Interviewer: This site on pyruvate kinase mixes an oily helical face with acidic side chains and exposed backbone. How does a 91-residue minibinder cover the first while finding polar partners for the rest?

The target is: MLAIVDRLEEGYVVIELDGDMVDVPKKEVAGDVKAGDVVEKVDGIWRTNKEETKKRTAKIKQLMDEVWED

The starting binder is: NKKIIKIIYLKILLKKVTYLIYIARAYLEYKMDEFKKKKKEAEKKKKGKKGKKGKFSQTAYLRYQIPNMKSILFLKKIKKILEKELEELEQ

The two are predicted to dock like this:
Amino acid sequence: MLAIVDRLEEGYVVIELDGDMVDVPKKEVAGDVKAGDVVEKVDGIWRTNKEETKKRTAKIKQLMDEVWED
Amino acid sequence: NKKIIKIIYLKILLKKVTYLIYIARAYLEYKMDEFKKKKKEAEKKKKGKKGKKGKFSQTAYLRYQIPNMKSILFLKKIKKILEKELEELEQ
């Protein structure tokens, strides 16, 4: 049950879950969640999964580095 | 001579692939700059109340850009194959 945070708005957070954009009230999202984080729902609250976030960020960086590599 | 014709053909293909990589990188960079501008504009604008929602979406951007990056990497693999084949023929 992993989702990706698309952006934070006033009062709600937009997440991508299974390819769909879903608006989630901010009270259901941990206060330290940032755009681009991979999040999972734990006891009713969306929280950053730091390991999955690092993996996703590293993979995207790897692709970009390889694109420009000669 | 058949070998010479093949060498010329491979050199032409190699130039075309190299140009495609160059253009694809330029387009990728253009879309990255466009995304950065839209992100800054969305962060500076107060609340667009309505109408302006969805103008900026990080996940939609990446969903498009990741296949583009993979396509460039595929073209780079093709370029290496052509370089190797040309090198073998010219020895």

Designer: It begins with two helices and a connecting loop, reaching from the target's strand residue Asp6 to the helical stretch around Val67. All structures and outcomes here are a model's predictions, plausible but never measured. Each step is compared with the parent, the best design so far.

Interviewer: True or false: F56D with T59D weakens the binder.

Designer: False; predicted binding barely shifts, and the parent stays. Binder Thr59 packs against target Ile4, Asp6 and Glu16 and hydrogen-bonds to Asp6. Aspartate leaves that acidic patch, plausibly repelled, and the pose moves, costing binder Ser57 and Gln58 their hydrogen bonds. Position 56 only grazes the target either way. The contacts don't explain the tie.

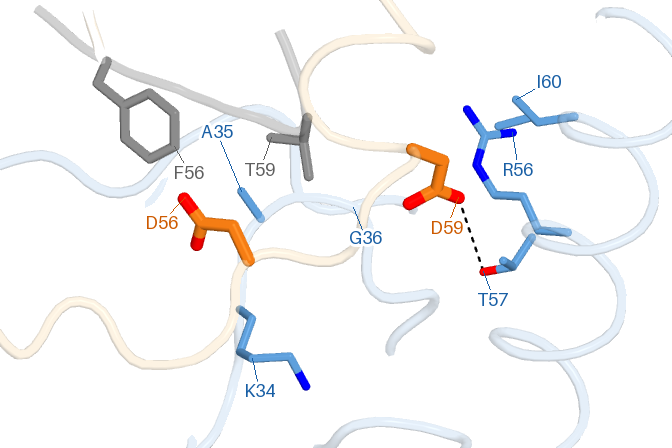
T59D and F56D near target Ala35, Gly36 and Thr57, with the old binder laid onto the new pose, old side chains gray, new ones orange and target residues blue. In every panel, a dashed line is a polar contact in that particular model; the text follows the consensus of the predictions, so the two can differ.

Interviewer: Is the E29A, K79R variant worse at binding than the parent?

Designer: No, it is predicted to be better, and becomes the parent. In the binder's first helix, Ala29 packs on target Trp68 as glutamate does. In the second, Arg79 makes a salt bridge to target Asp70, where lysine has no steady contact. Binder Phe56 also gains a backbone hydrogen bond to target Arg7. Less negative charge and a new ion pair may suit this acidic end, though either mutation could be responsible.

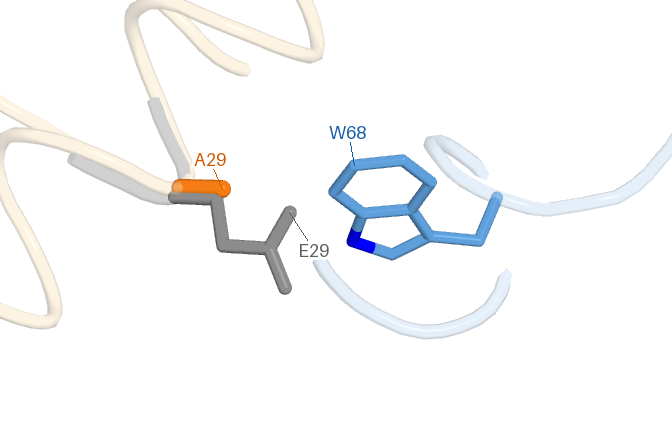
E29A beside target Trp68.

Interviewer: Would A29I with T59Y tighten or loosen the grip?

Designer: Loosen it, in the model, so both are dropped. Binder Ile29 still meets target Trp68, but Tyr59 abandons the strands for target Thr57, Ile60 and Lys61. The pose shifts, and hydrogen bonds from binder residues 56 to 58 go, despite a new salt bridge from binder Arg63 to target Asp6. The ring is probably too bulky for threonine's place.

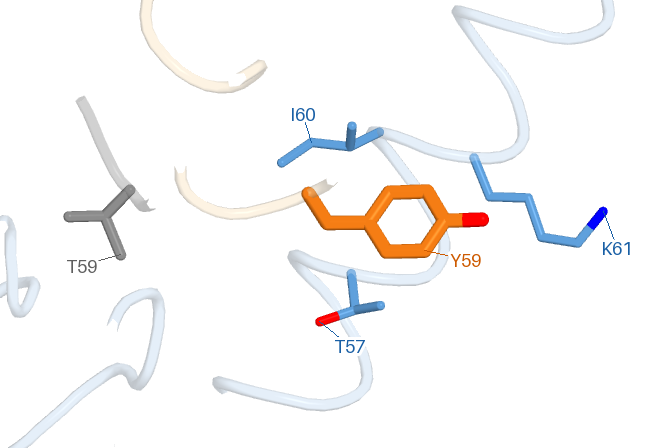
T59Y near target Thr57, Ile60 and Lys61, with the old binder laid onto the new pose.

Interviewer: So if I introduce A60E and L62E, does binding go down?

Designer: No, predicted binding rises sharply, giving a new parent. Binder Leu62, in the second helix, packs on target Ile60. Glutamate keeps that packing and adds a salt bridge to target Arg56, so it suits a spot where an oily and a basic residue meet. Binder residue 60 merely brushes target Asp6 before and after, while Phe56 now rests on target Arg7 and Ala35. Glu62 is the likelier contributor, but it isn't tested alone.

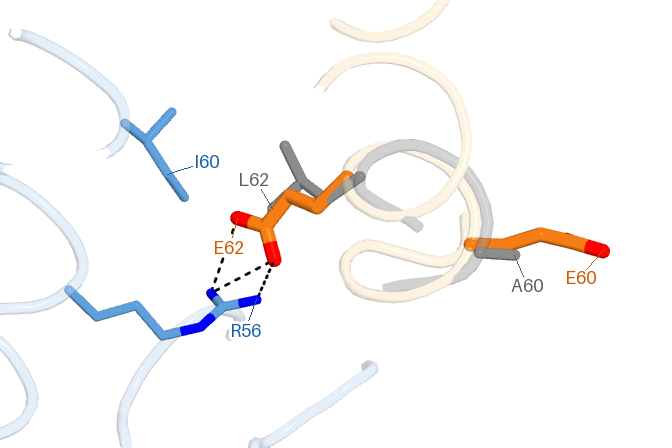
L62E and A60E, with target Arg56 and Ile60.

Interviewer: Explain whether R25E with K46L gains or loses affinity.

Designer: It loses predicted affinity, and the parent stands. Binder Arg25, in the first helix, packs on target Val67 and Trp68, hydrogen-bonds to the backbone of Val67 and Glu69, and pairs with Asp70. Glutamate keeps only the Trp68 contact and sets like charge against Asp70. Binder Lys76 loses its backbone bonds too. Leu46's new packing on target Leu8 and Glu9 apparently cannot compensate.

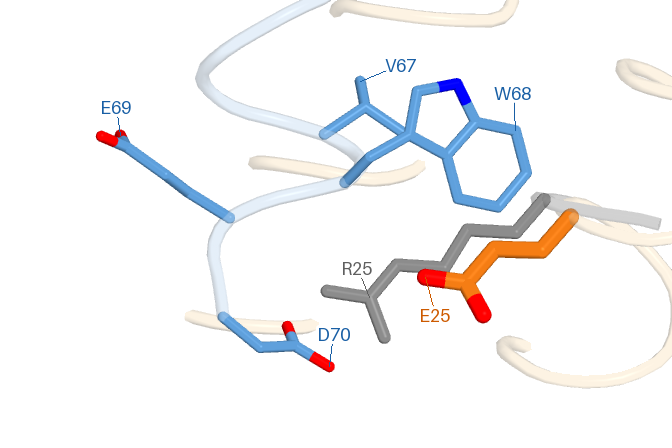
R25E beside target Val67, Trp68, Glu69 and Asp70.

Interviewer: True or false: R25Y with K55Y makes a weaker binder.

Designer: True, much weaker by prediction, so neither is kept. Binder Tyr25 retains the packing and the bond to target Val67's backbone, but cannot form the Asp70 salt bridge. Binder Lys76 trades its bonds to target Glu66 and Glu69 for one to Val67. In the loop, Tyr55 keeps lysine's contact with target Arg7 without the repulsion. That looks harmless, which suggests that packing cannot replace Arg25's charge.

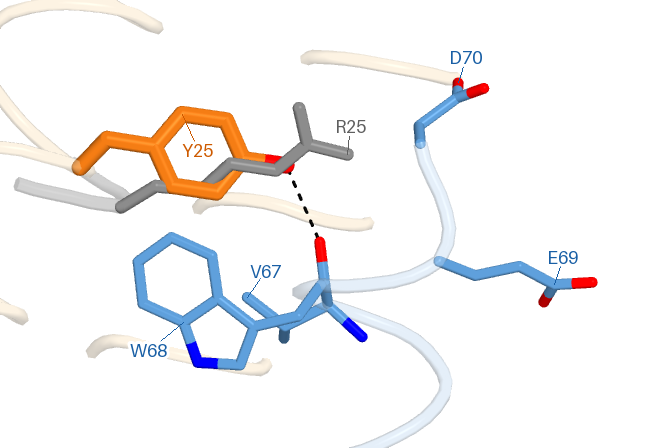
R25Y beside target Val67, Trp68, Glu69 and Asp70.

Interviewer: Does the F56E, S57R variant bind worse than the parent?

Designer: Yes, it is predicted to be far worse, and is discarded. Binder Phe56 lies on target Arg7 and Ala35, whereas glutamate hardly reaches Ala35. Binder Ser57 hydrogen-bonds to target Asp6, whereas arginine finds no stable partner, despite its complementary charge. Neighboring Gln58 also loses contacts with Asp6. Fit probably matters more than charge in this loop.

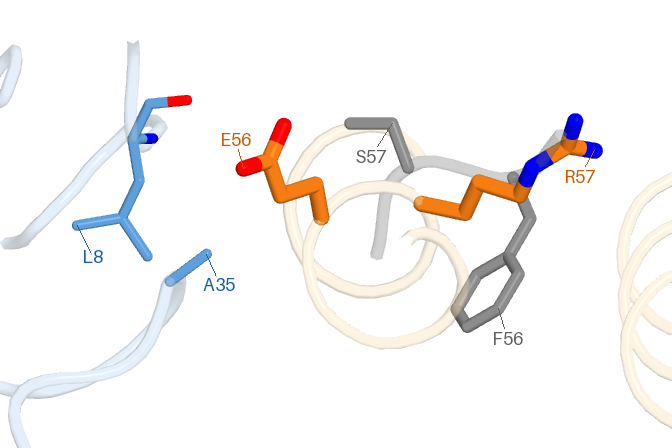
F56E and S57R near target Leu8 and Ala35, with the old binder laid onto the new pose.

Interviewer: Would M32Q and P67A tighten or loosen the hold?

Designer: Tighten it, the model says, and this becomes the parent. The contacts don't explain why: binder Met32 packs on target Met64, glutamine gives that up, and binder position 67 makes no lasting contact either way. Proline disrupts helical hydrogen bonding, so alanine may steady the second helix, but that is an inference.

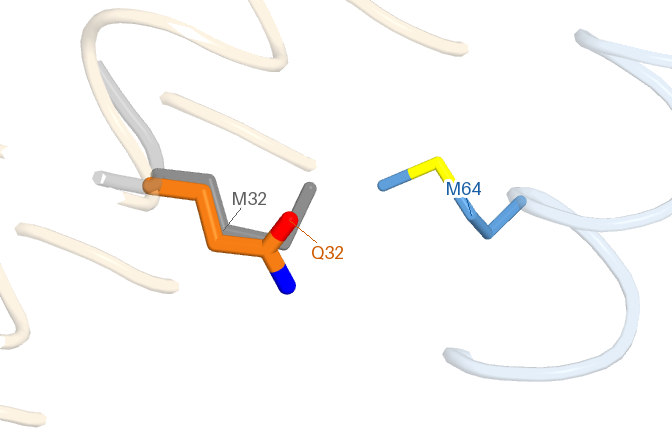
M32Q near target Met64.

Interviewer: If I introduce K55E and L73I, does binding drop?

Designer: No, it is expected to hold steady, so the parent remains. Binder Glu55 removes the repulsion with target Arg7 but forms no stable pair with it, and Phe56 slips off target Ala35. In the second helix, Ile73 keeps leucine's packing on target Glu66 and Val67 and adds Leu63. Either branched hydrocarbon seems to serve.

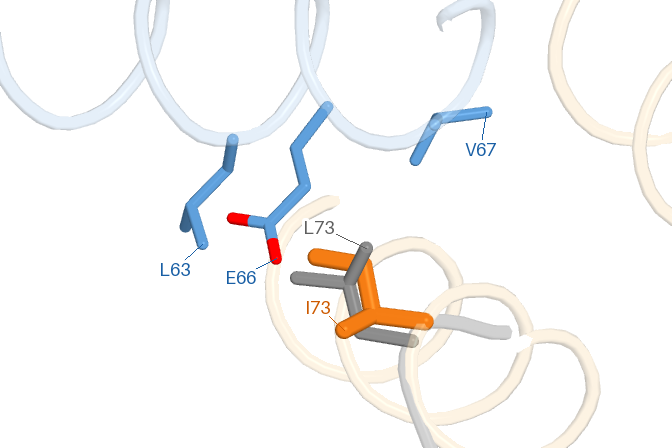
L73I against target Leu63, Glu66 and Val67.

Interviewer: Does the Q58K, Y64A variant gain or lose affinity?

Designer: Neither; predicted affinity is conserved, and the parent is unchanged. Binder Lys58 stops packing on target Asp6 but keeps glutamine's backbone hydrogen bonds to it and still lies against Ala35 and Gly36. Main-chain bonding probably explains the tolerance. Binder position 64 has no regular contact as tyrosine or alanine.

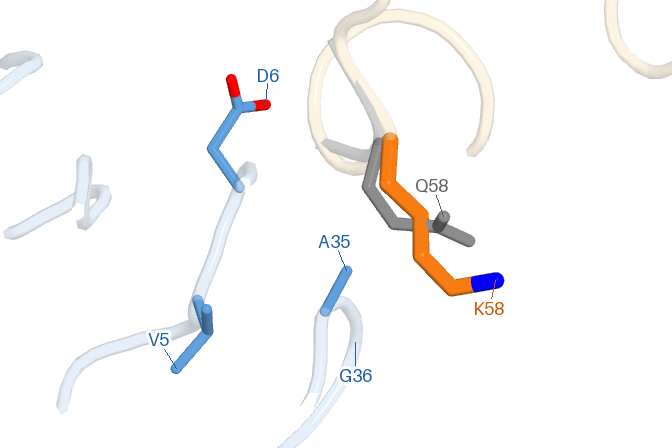
Q58K beside target Val5, Asp6, Ala35 and Gly36.

Interviewer: True or false: I5K with T59V weakens binding.

Designer: False; computed binding is about the same, and neither mutation is adopted. Binder position 5 stays out of the interface. Valine, shaped like threonine, loses the side-chain hydrogen bond to target Asp6 but keeps the backbone bond and packing, and adds target Met21. A compact shape seems to preserve this pose without the hydroxyl.

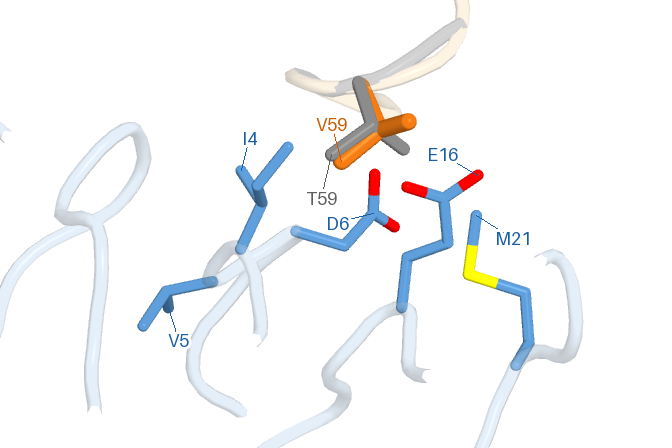
T59V among target Ile4, Asp6, Glu16 and Met21.

Interviewer: Is the R25G, K76H variant a poorer binder than the parent?

Designer: Yes, far poorer in the prediction, so the parent holds. Binder Gly25 has no side chain to pair with target Asp70 or cover Val67, and only skims Trp68. Binder Lys76 hydrogen-bonds to the backbone of target Glu66 and Glu69; shorter, mostly neutral histidine bonds only to Val67. Exposed carbonyls at a helix end generally welcome positive charge, and this pair removes two sources of it.

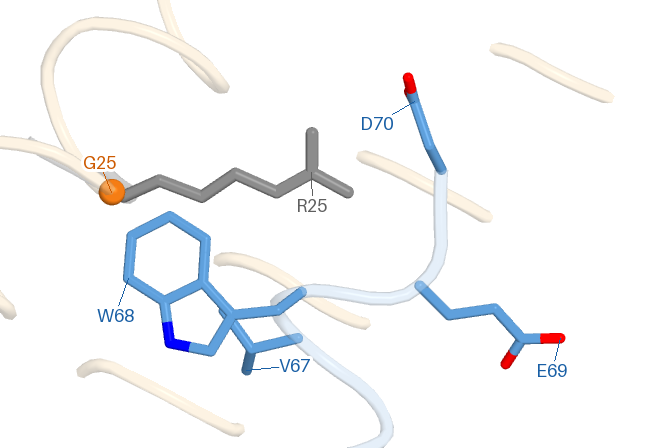
R25G near target Val67, Trp68, Glu69 and Asp70.

Interviewer: Would R25E with L73I tighten or loosen the grip?

Designer: Loosen it greatly, by prediction, and the pair is set aside. Binder Glu25 again keeps only target Trp68, losing the Val67 contacts and the Asp70 salt bridge. Ile73 packs on target Glu66 and Val67 as leucine does. Since L73I appears in an earlier neutral pair, the charge reversal is the likely cause.

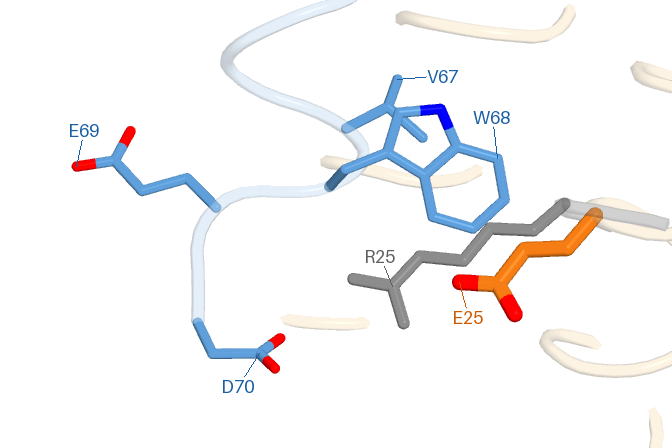
R25E with target Val67, Trp68, Glu69 and Asp70.

Interviewer: So if I introduce A24G and I66L, does binding fall?

Designer: No, modelled binding stays level, and the parent carries on. Binder position 24 has no steady contact either way. Binder Ile66 packs on target Ile60, while leucine just grazes Leu63. Binder Gln65 gains packing on target Met64, perhaps offsetting the loss.

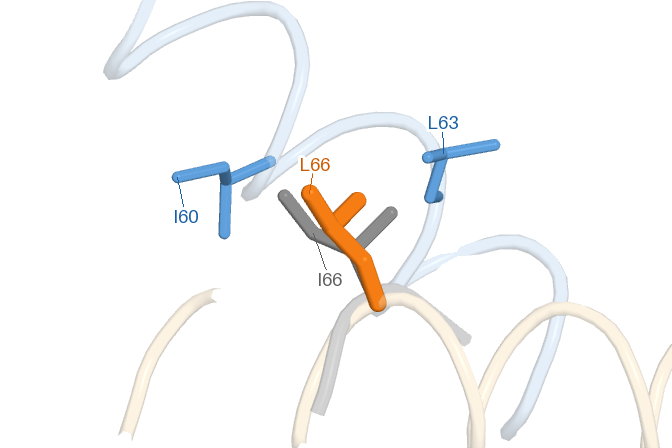
I66L near target Ile60 and Leu63.

Interviewer: Explain whether I72M with K76R gains or loses affinity.

Designer: It loses a great deal of predicted affinity, and isn't carried forward. Binder Met72 packs on target Val67 as isoleucine does. Arg76 keeps lysine's charge and its bond to target Glu66's backbone, but switches from Glu69 to Val67. Binder Arg25 then loses both its bond and its packing to Val67. The larger newcomers may crowd it out, though their effects can't be separated.

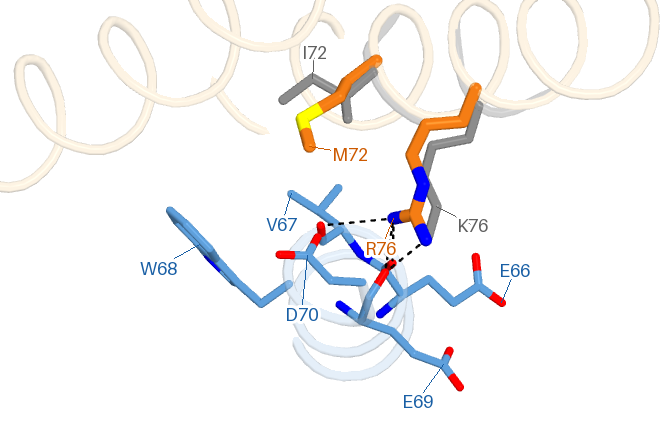
K76R and I72M around target Glu66, Val67, Trp68, Glu69 and Asp70.

Interviewer: True or false: S57W with I66P makes the binder weaker.

Designer: True; it is predicted to be far weaker, and the parent stays. Binder Ser57 bonds to target Asp6 and Ile66 packs on target Ile60, but the variant can't be placed reliably, so its contacts are unknown. Tryptophan may overfill serine's space, and proline may break the second helix.

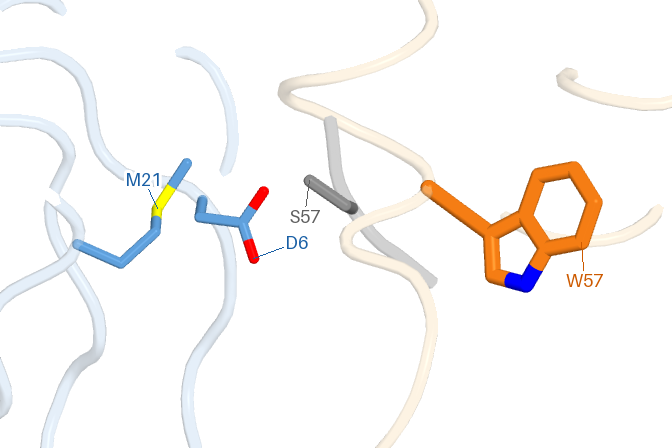
S57W near target Asp6 and Met21.

Interviewer: Which design comes out best?

Designer: The one carrying E29A, K79R, A60E, L62E, M32Q and P67A. Its predicted binding is far better than the start's, and its interface is modelled confidently, although Arg79's salt bridge no longer features.

Its sequence is: NKKIIKIIYLKILLKKVTYLIYIARAYLAYKQDEFKKKKKEAEKKKKGKKGKKGKFSQTEYERYQIANMKSILFLKKIRKILEKELEELEQ

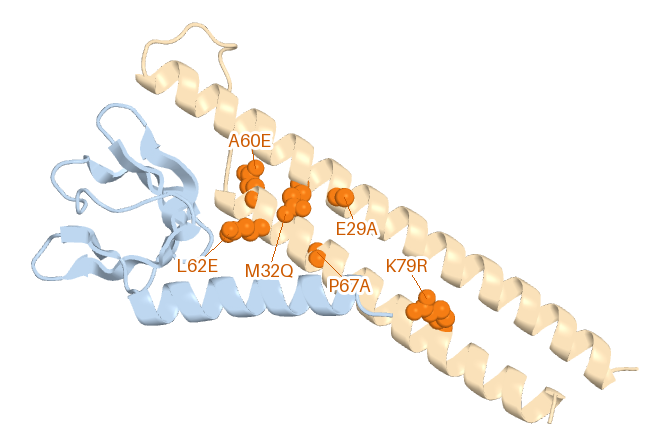
The final complex, with the target pale blue, the binder pale orange and side chains that differ from the start as orange spheres.

Interviewer: What does this target want from a binder?

Designer: The predictions favor binder Arg25 and Lys76 at the acidic end of the target's helix, meeting Asp70 and the exposed backbone. Along that helix, they favor hydrophobic binder residues at 69, 72 and 73 over Leu63, Met64 and Val67, with Glu62 pairing with target Arg56 while packing on Ile60.

At the target's strands, they favor binder Phe56 against Arg7 and Ala35, small Ser57 and the backbone of 58 bonding to Asp6, compact threonine or valine at 59, and Arg63 pairing with Glu16.

They argue against replacing Arg25 or Lys76, bulk at 57 or 59, and proline in the second helix, with the caution that each lesson comes from paired mutations.